Scientist: The starting design is a 70-residue minibinder against a DUF721 domain-containing protein from unclassified Alphaproteobacteria.

Target: MKNFKKINELFSNITKQIYKRHDNNFLIILDNWKLIVGNHLSNKSFPKKLNKDNTLIVMVDNEYLLDFQYQTENFKKKINALLESNTICKIKY

Starting binder: DIENLSEEEIEDLIEYAEDLLKKSKGKSKKLEELREDLKEIISKLRSGESSPFVIFPLIITIRRIKRAMN

Folding the sequences together gives this model.
Amino acid sequence: MKNFKKINELFSNITKQIYKRHDNNFLIILDNWKLIVGNHLSNKSFPKKLNKDNTLIVMVDNEYLLDFQYQTENFKKKINALLESNTICKIKY
Amino acid sequence: DIENLSEEEIEDLIEYAEDLLKKSKGKSKKLEELREDLKEIISKLRSGESSPFVIFPLIITIRRIKRAMN
Repeated sequence: MKNFKKINELFSNITKQIYKRHDNNFLIILDNWKLIVGNHLSNKSFPKKLNKDNTLIVMVDNEYLLDFQYQTENFKKKINALLESNTICKIKY
Repeated sequence: DIENLSEEEIEDLIEYAEDLLKKSKGKSKKLEELREDLKEIISKLRSGESSPFVIFPLIITIRRIKRAMN
């Protein structure tokens, strides 16, 4: 009968781990990841964190690493358009 | 740690997502699309895919459904 309290706590902890950030820009990137990289690649990657030097750390499925690398400048343009600034300077895979 | 979720923790997340599907029956096209995305993610989890590549979309989709319900 108390499984939902345990389950709610797990979800909250995972969410806090993902969203435990001082920078609103990362949350915008995370919530719009599908729009940034497209539906197919969004299933093969996730944004891990945004460093203070404005480097975005992205984890990608190794099979698709070259696809991500080739499109890095396109992704940066989409992110900065969403942020309405030239905030992201580098993406690391 | 998202990369090290136990089988019990994965089952708990599936229950959370299924409860949300039950609560999120709605009238909007946007909510219906999000619910279909969540169903697909649950199917991946039930097939044994539990990496961060599935868990991150799970969390994001749950958040989007909750926002659309309000």

How does it sit?

Colleague: Every structure and binding outcome here is predicted, not measured. The binder's first helix lies along target Ile7, Leu10, Phe11 and Ile14. Its third covers a hydrophobic stretch from Phe11 through Ile18 and Leu30 to Phe46, with salt bridges around the edges. Each mutant is compared with the template, the best design so far.

Scientist: In the third helix, binder Ile62 touches target Phe11, and Arg63 hydrogen-bonds to target Tyr19. Should I prioritize I62A+R63V?

Colleague: Yes, predicted binding rises, and this becomes the template. The hydrogen bond goes, but Val63 meets Tyr19 and Phe11, while Ala62 and binder Leu13 also touch Phe11. Small nonpolar groups may fit that ring better, though neither replacement is isolated.

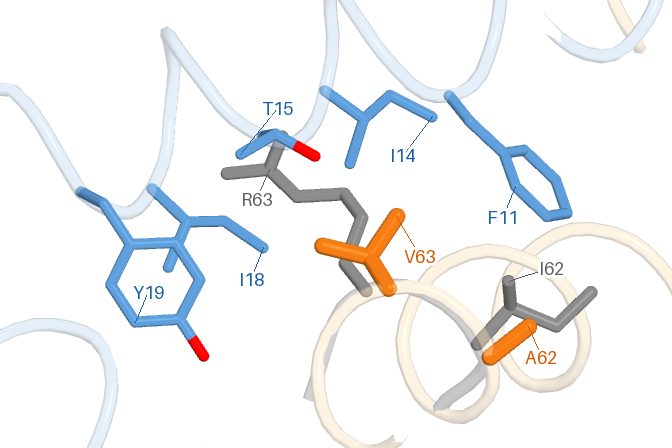
I62A+R63V by target Phe11 and Tyr19, with old side chains gray, new ones orange and target residues blue. Only one of the repeated predictions is pictured each time, with dashes for its possible hydrogen bonds; only those that persist from model to model count as bonds in the text.

Scientist: Pro57, in the same helix, has no lasting target contact. Which way does affinity move with P57R?

Colleague: Sharply downward, in the prediction. Arg57 hydrogen-bonds to target Asn43 and leans on Phe46, but binder Phe53 loses target Val60 and Asp61. In this template, arginine may unsettle its neighbor.

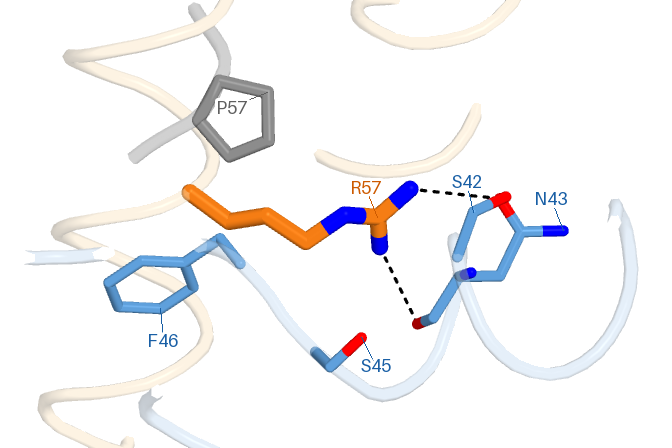
P57R near target Asn43 and Phe46.

Scientist: Lys30 in the second helix has no regular partner, while Phe53 nestles among target Lys44, Ser45, Met59, Val60 and Asp61. Would K30I+F53W hurt?

Colleague: Yes, it's predicted to hurt badly. No reliable placement emerges, so there are no contacts to interpret. Tryptophan may be too bulky, but Ile30 could also be responsible.

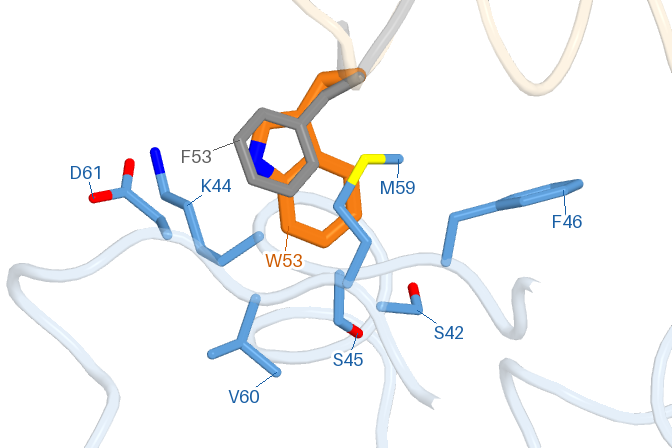
F53W overlaid on the template's pose, by target Phe46, Met59 and Val60.

Scientist: Val63 sits against target Phe11 and Tyr19. Is V63I likely to gain or lose affinity?

Colleague: Likely to lose it. Ile63 keeps Phe11 and reaches Ile14 and Thr15, but leaves Tyr19. The extra carbon may be awkward to accommodate.

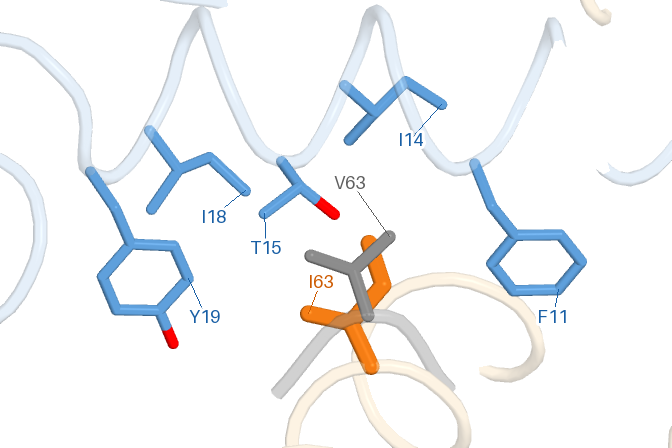
V63I among target Phe11, Ile14, Thr15 and Tyr19.

Scientist: The binder's Lys44, in the second helix, has no stable contact, and Arg64 grazes target Leu30 and Asp31. Does K44L+R64K deserve priority?

Colleague: Yes, predicted binding improves, making this the template. Leu44 brushes target Asn43, and Lys64 hydrogen-bonds to the backbone of Asp31. That bond could help, as could shedding a positive charge near a lysine-rich target; their shares are unknown.

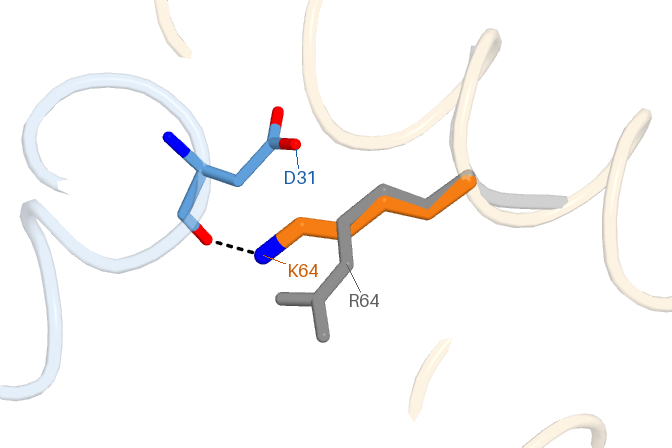
R64K beside target Asp31.

Scientist: Binder Phe56 contacts target Ile18, Leu30, Phe46 and Pro47. Where does F56L take affinity?

Colleague: Downward, by the prediction. Leu56 keeps those partners except Pro47. The broad ring probably fills this hydrophobic hollow better.

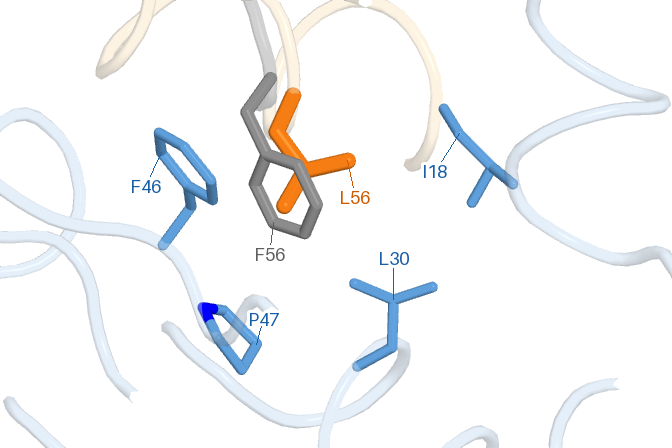
F56L among target Ile18, Leu30, Phe46 and Pro47.

Scientist: Pro57 now lightly touches target Ser42 and Asn43. Would P57R hurt on this template?

Colleague: No, it's predicted to help, and it carries forward. Arg57 hydrogen-bonds to target Asn39 and Asn43 despite the nearby positive Lys34, and binder Glu40 also bonds to Asn39. Phe53 keeps its contacts this time. The reversal follows K44L+R64K; perhaps removing the binder's Lys44 lets arginine settle into this polar patch.

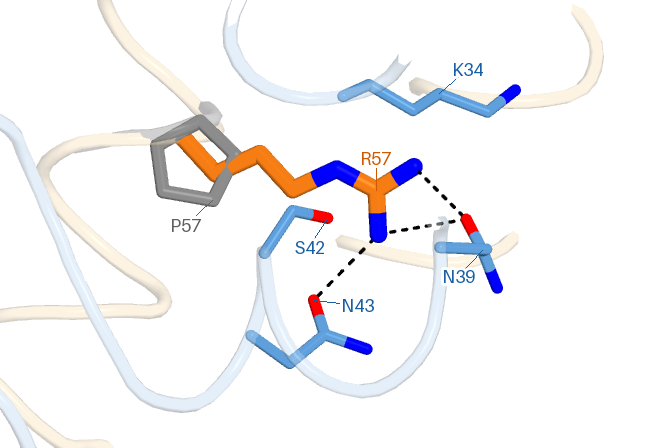
P57R by target Lys34, Asn39 and Asn43.

Scientist: Glu3, in the opening loop, has no consistent partner, and Val63 still meets target Phe11 and Tyr19. How would you assess E3D+V63I?

Colleague: Likely to lose affinity. Asp3 finds no partner either, while Ile63 keeps both rings and adds Thr15. The contacts don't explain the loss, though it echoes V63I alone.

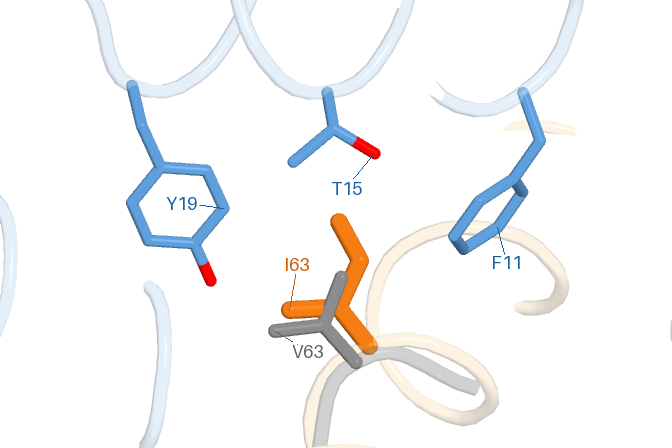
V63I, from E3D+V63I, by target Phe11, Thr15 and Tyr19.

Scientist: Binder Asp37 forms a salt bridge with target Lys34, and Phe53 occupies its pocket by target Phe46 and Met59. Should I prioritize D37K+F53Y?

Colleague: No, predicted binding falls steeply. Lys37 pairs with target Asp31 instead, and Tyr53 shifts toward Leu30 and Trp33, while binder Phe56 loses Phe46. Either the charge reversal or the added hydroxyl could drive that rearrangement.

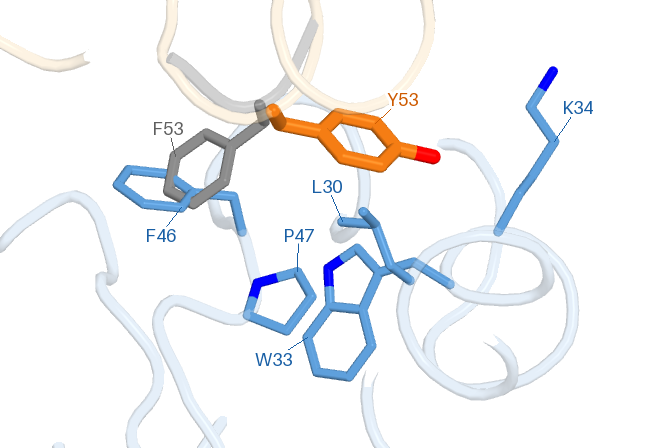
F53Y near target Leu30, Trp33 and Phe46.

Scientist: Glu15 in the first helix pairs with target Lys2, and Val63 has its usual aromatic neighbors. Which direction for E15F+V63I?

Colleague: Predicted affinity stays about level, so the template stands. Phe15 trades the salt bridge for contact with target Lys2, Phe4 and Ile7, and Ile63 adds Thr15. The new ring might offset a cost from isoleucine.

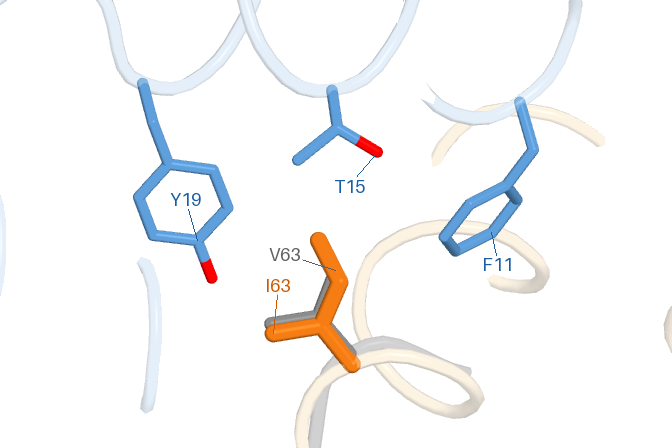
V63I, from E15F+V63I, by target Phe11, Thr15 and Tyr19.

Scientist: Take Glu15 again, bridged to target Lys2, and Lys66, which skims target Phe11. Would E15P+K66R weaken binding?

Colleague: Yes, severely, according to the prediction. Pro15 touches target Phe4, Arg66 grazes Asn8, and binder Glu8 loses its bridge to Lys6. Proline lacks the backbone hydrogen a helix needs, so distortion is plausible, though Arg66 may contribute.

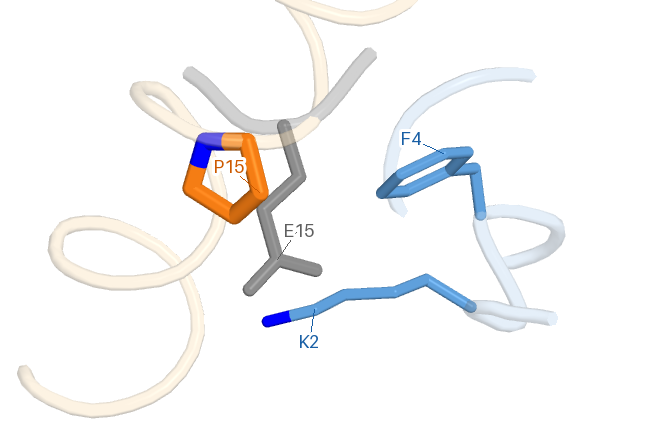
E15P near target Lys2 and Phe4.

Scientist: Loop residue Glu49 has no settled contact, and Val63 rests against target Phe11 and Tyr19. Gain or loss for E49D+V63I?

Colleague: A large predicted loss. Asp49 gains a salt bridge to the target's Lys44 and Ile63 keeps both rings, while binder Tyr16 loses target Asn8. Those changes hardly explain so big a drop.

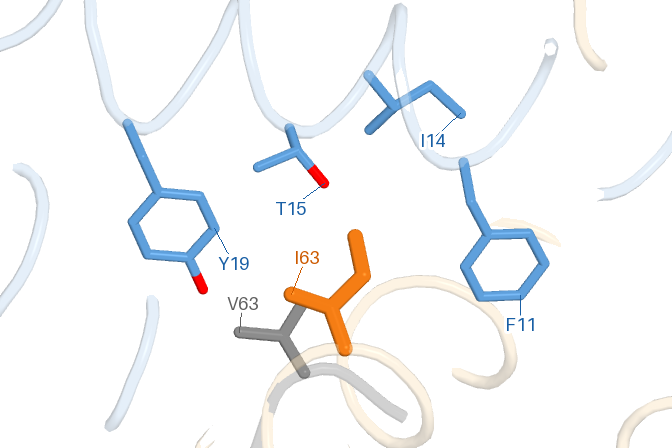
V63I, from E49D+V63I, by target Phe11, Ile14, Thr15 and Tyr19.

Scientist: Binder Tyr16 touches target Ile7, Asn8 and Phe11, and Ile60 touches target Tyr19 and Leu30. Is Y16F+I60L worth prioritizing?

Colleague: No, predicted binding drops heavily. Phe16 exchanges Asn8 for Phe4, Leu60 loses Tyr19, and contacts shift along the first helix. The tyrosine hydroxyl, isoleucine's branching, or both may keep the helices seated.

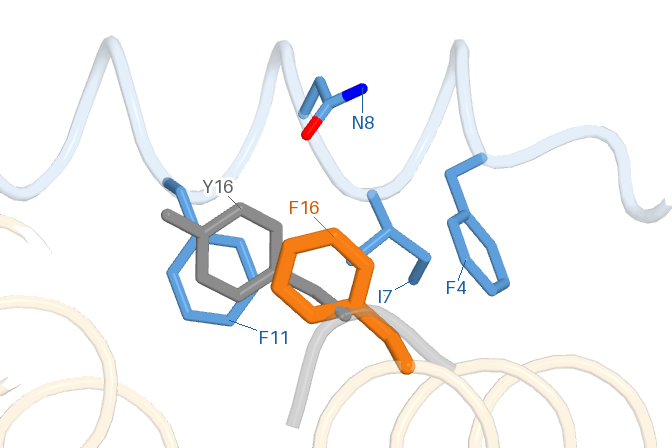
Y16F among target Phe4, Ile7, Asn8 and Phe11.

Scientist: Binder Leu13 lies against target Leu10, Phe11 and Ile14, and Arg57 bonds to target Asn39 and Asn43. Which way with L13I+R57P?

Colleague: Far downward in the prediction, with no dependable bound arrangement. Proline gives up arginine's hydrogen bonds, but earlier templates docked with it, so I suspect Ile13 also fits poorly.

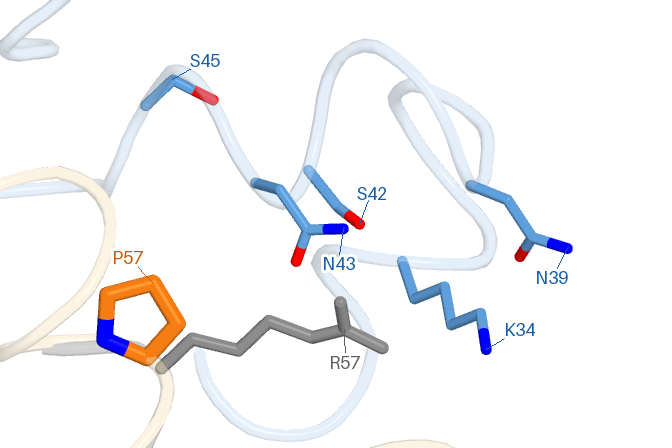
R57P near target Lys34, Asn39 and Asn43.

Scientist: Ile2, in the opening loop, contacts target Ile14. Would I2V hurt?

Colleague: Yes, it's predicted to hurt a great deal. Val2 only just reaches Ile14, binder Leu13 loses it, and Glu8 and Asp12 lose their bridges to target Lys6. The longer side chain may anchor that end of the binder.

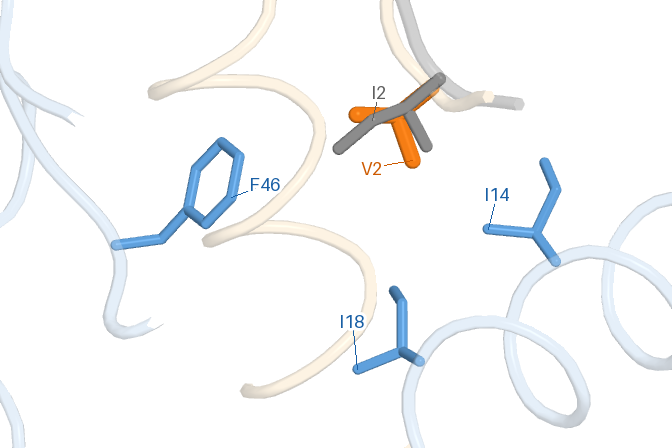
I2V by target Ile14, Ile18 and Phe46.

Scientist: With Val63 against target Phe11 and Tyr19, would V63I alone gain or lose on this template?

Colleague: It's likely to lose affinity. Ile63 adds Thr15, and binder Arg67 hydrogen-bonds to Tyr19, but the bridges to target Lys6 disappear. The added bulk may nudge the binder out of position.

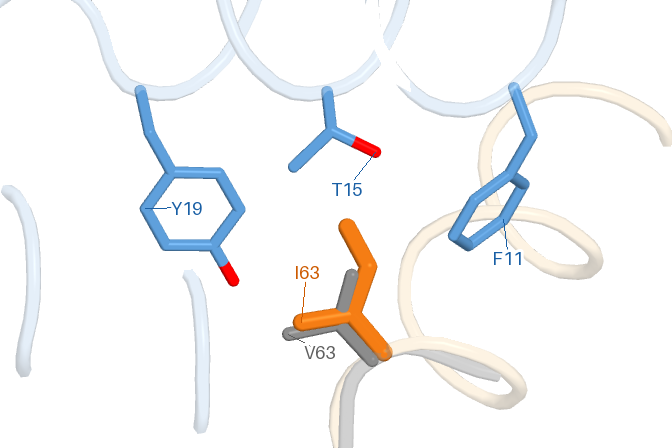
V63I alone by target Phe11, Thr15 and Tyr19.

Scientist: Which design comes out best?

Colleague: The one carrying K44L+P57R+I62A+R63V+R64K, predicted to bind far better than the start, with a confidently modelled interface.

Final binder: DIENLSEEEIEDLIEYAEDLLKKSKGKSKKLEELREDLKEIISLLRSGESSPFVIFRLIITAVKIKRAMN

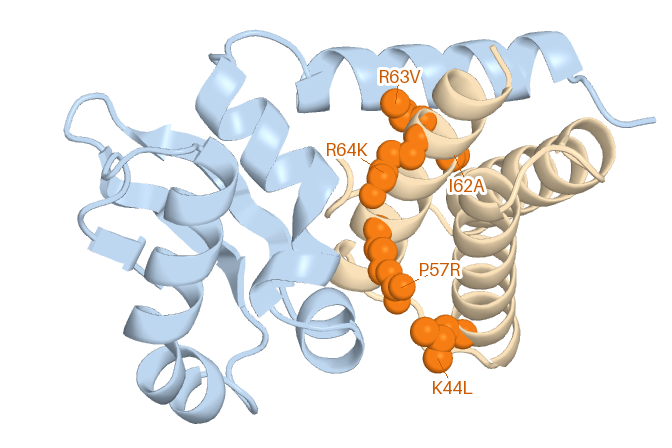
The final complex, with the target pale blue, the binder pale orange and side chains that differ from the start as orange spheres.

Scientist: So what does this target want?

Colleague: The predictions favor closely fitted hydrophobic contact. Binder Ile2, Leu13, Tyr16 and Ile59 cover the target helix around Phe11 and Ile14, with small Ala62 and Val63 beside Phe11. Phenylalanines at 53 and 56 flank target Phe46, and Ile60 meets Tyr19 and Leu30.

Around that core, they favor acidic binder residues facing target Lys2, Lys6 and Lys34, and Lys64 and Arg67 facing Asp31. Arg57 suits the target's asparagines, but helps only with Leu44 and Lys64 in place.

They argue against shrinking Ile2 or Phe56, or enlarging Val63 to isoleucine. Larger rings at 53, proline at 15, a positive charge at 37 and the conservative replacements at 13, 16 and 60 also look risky, though each appears only alongside another change.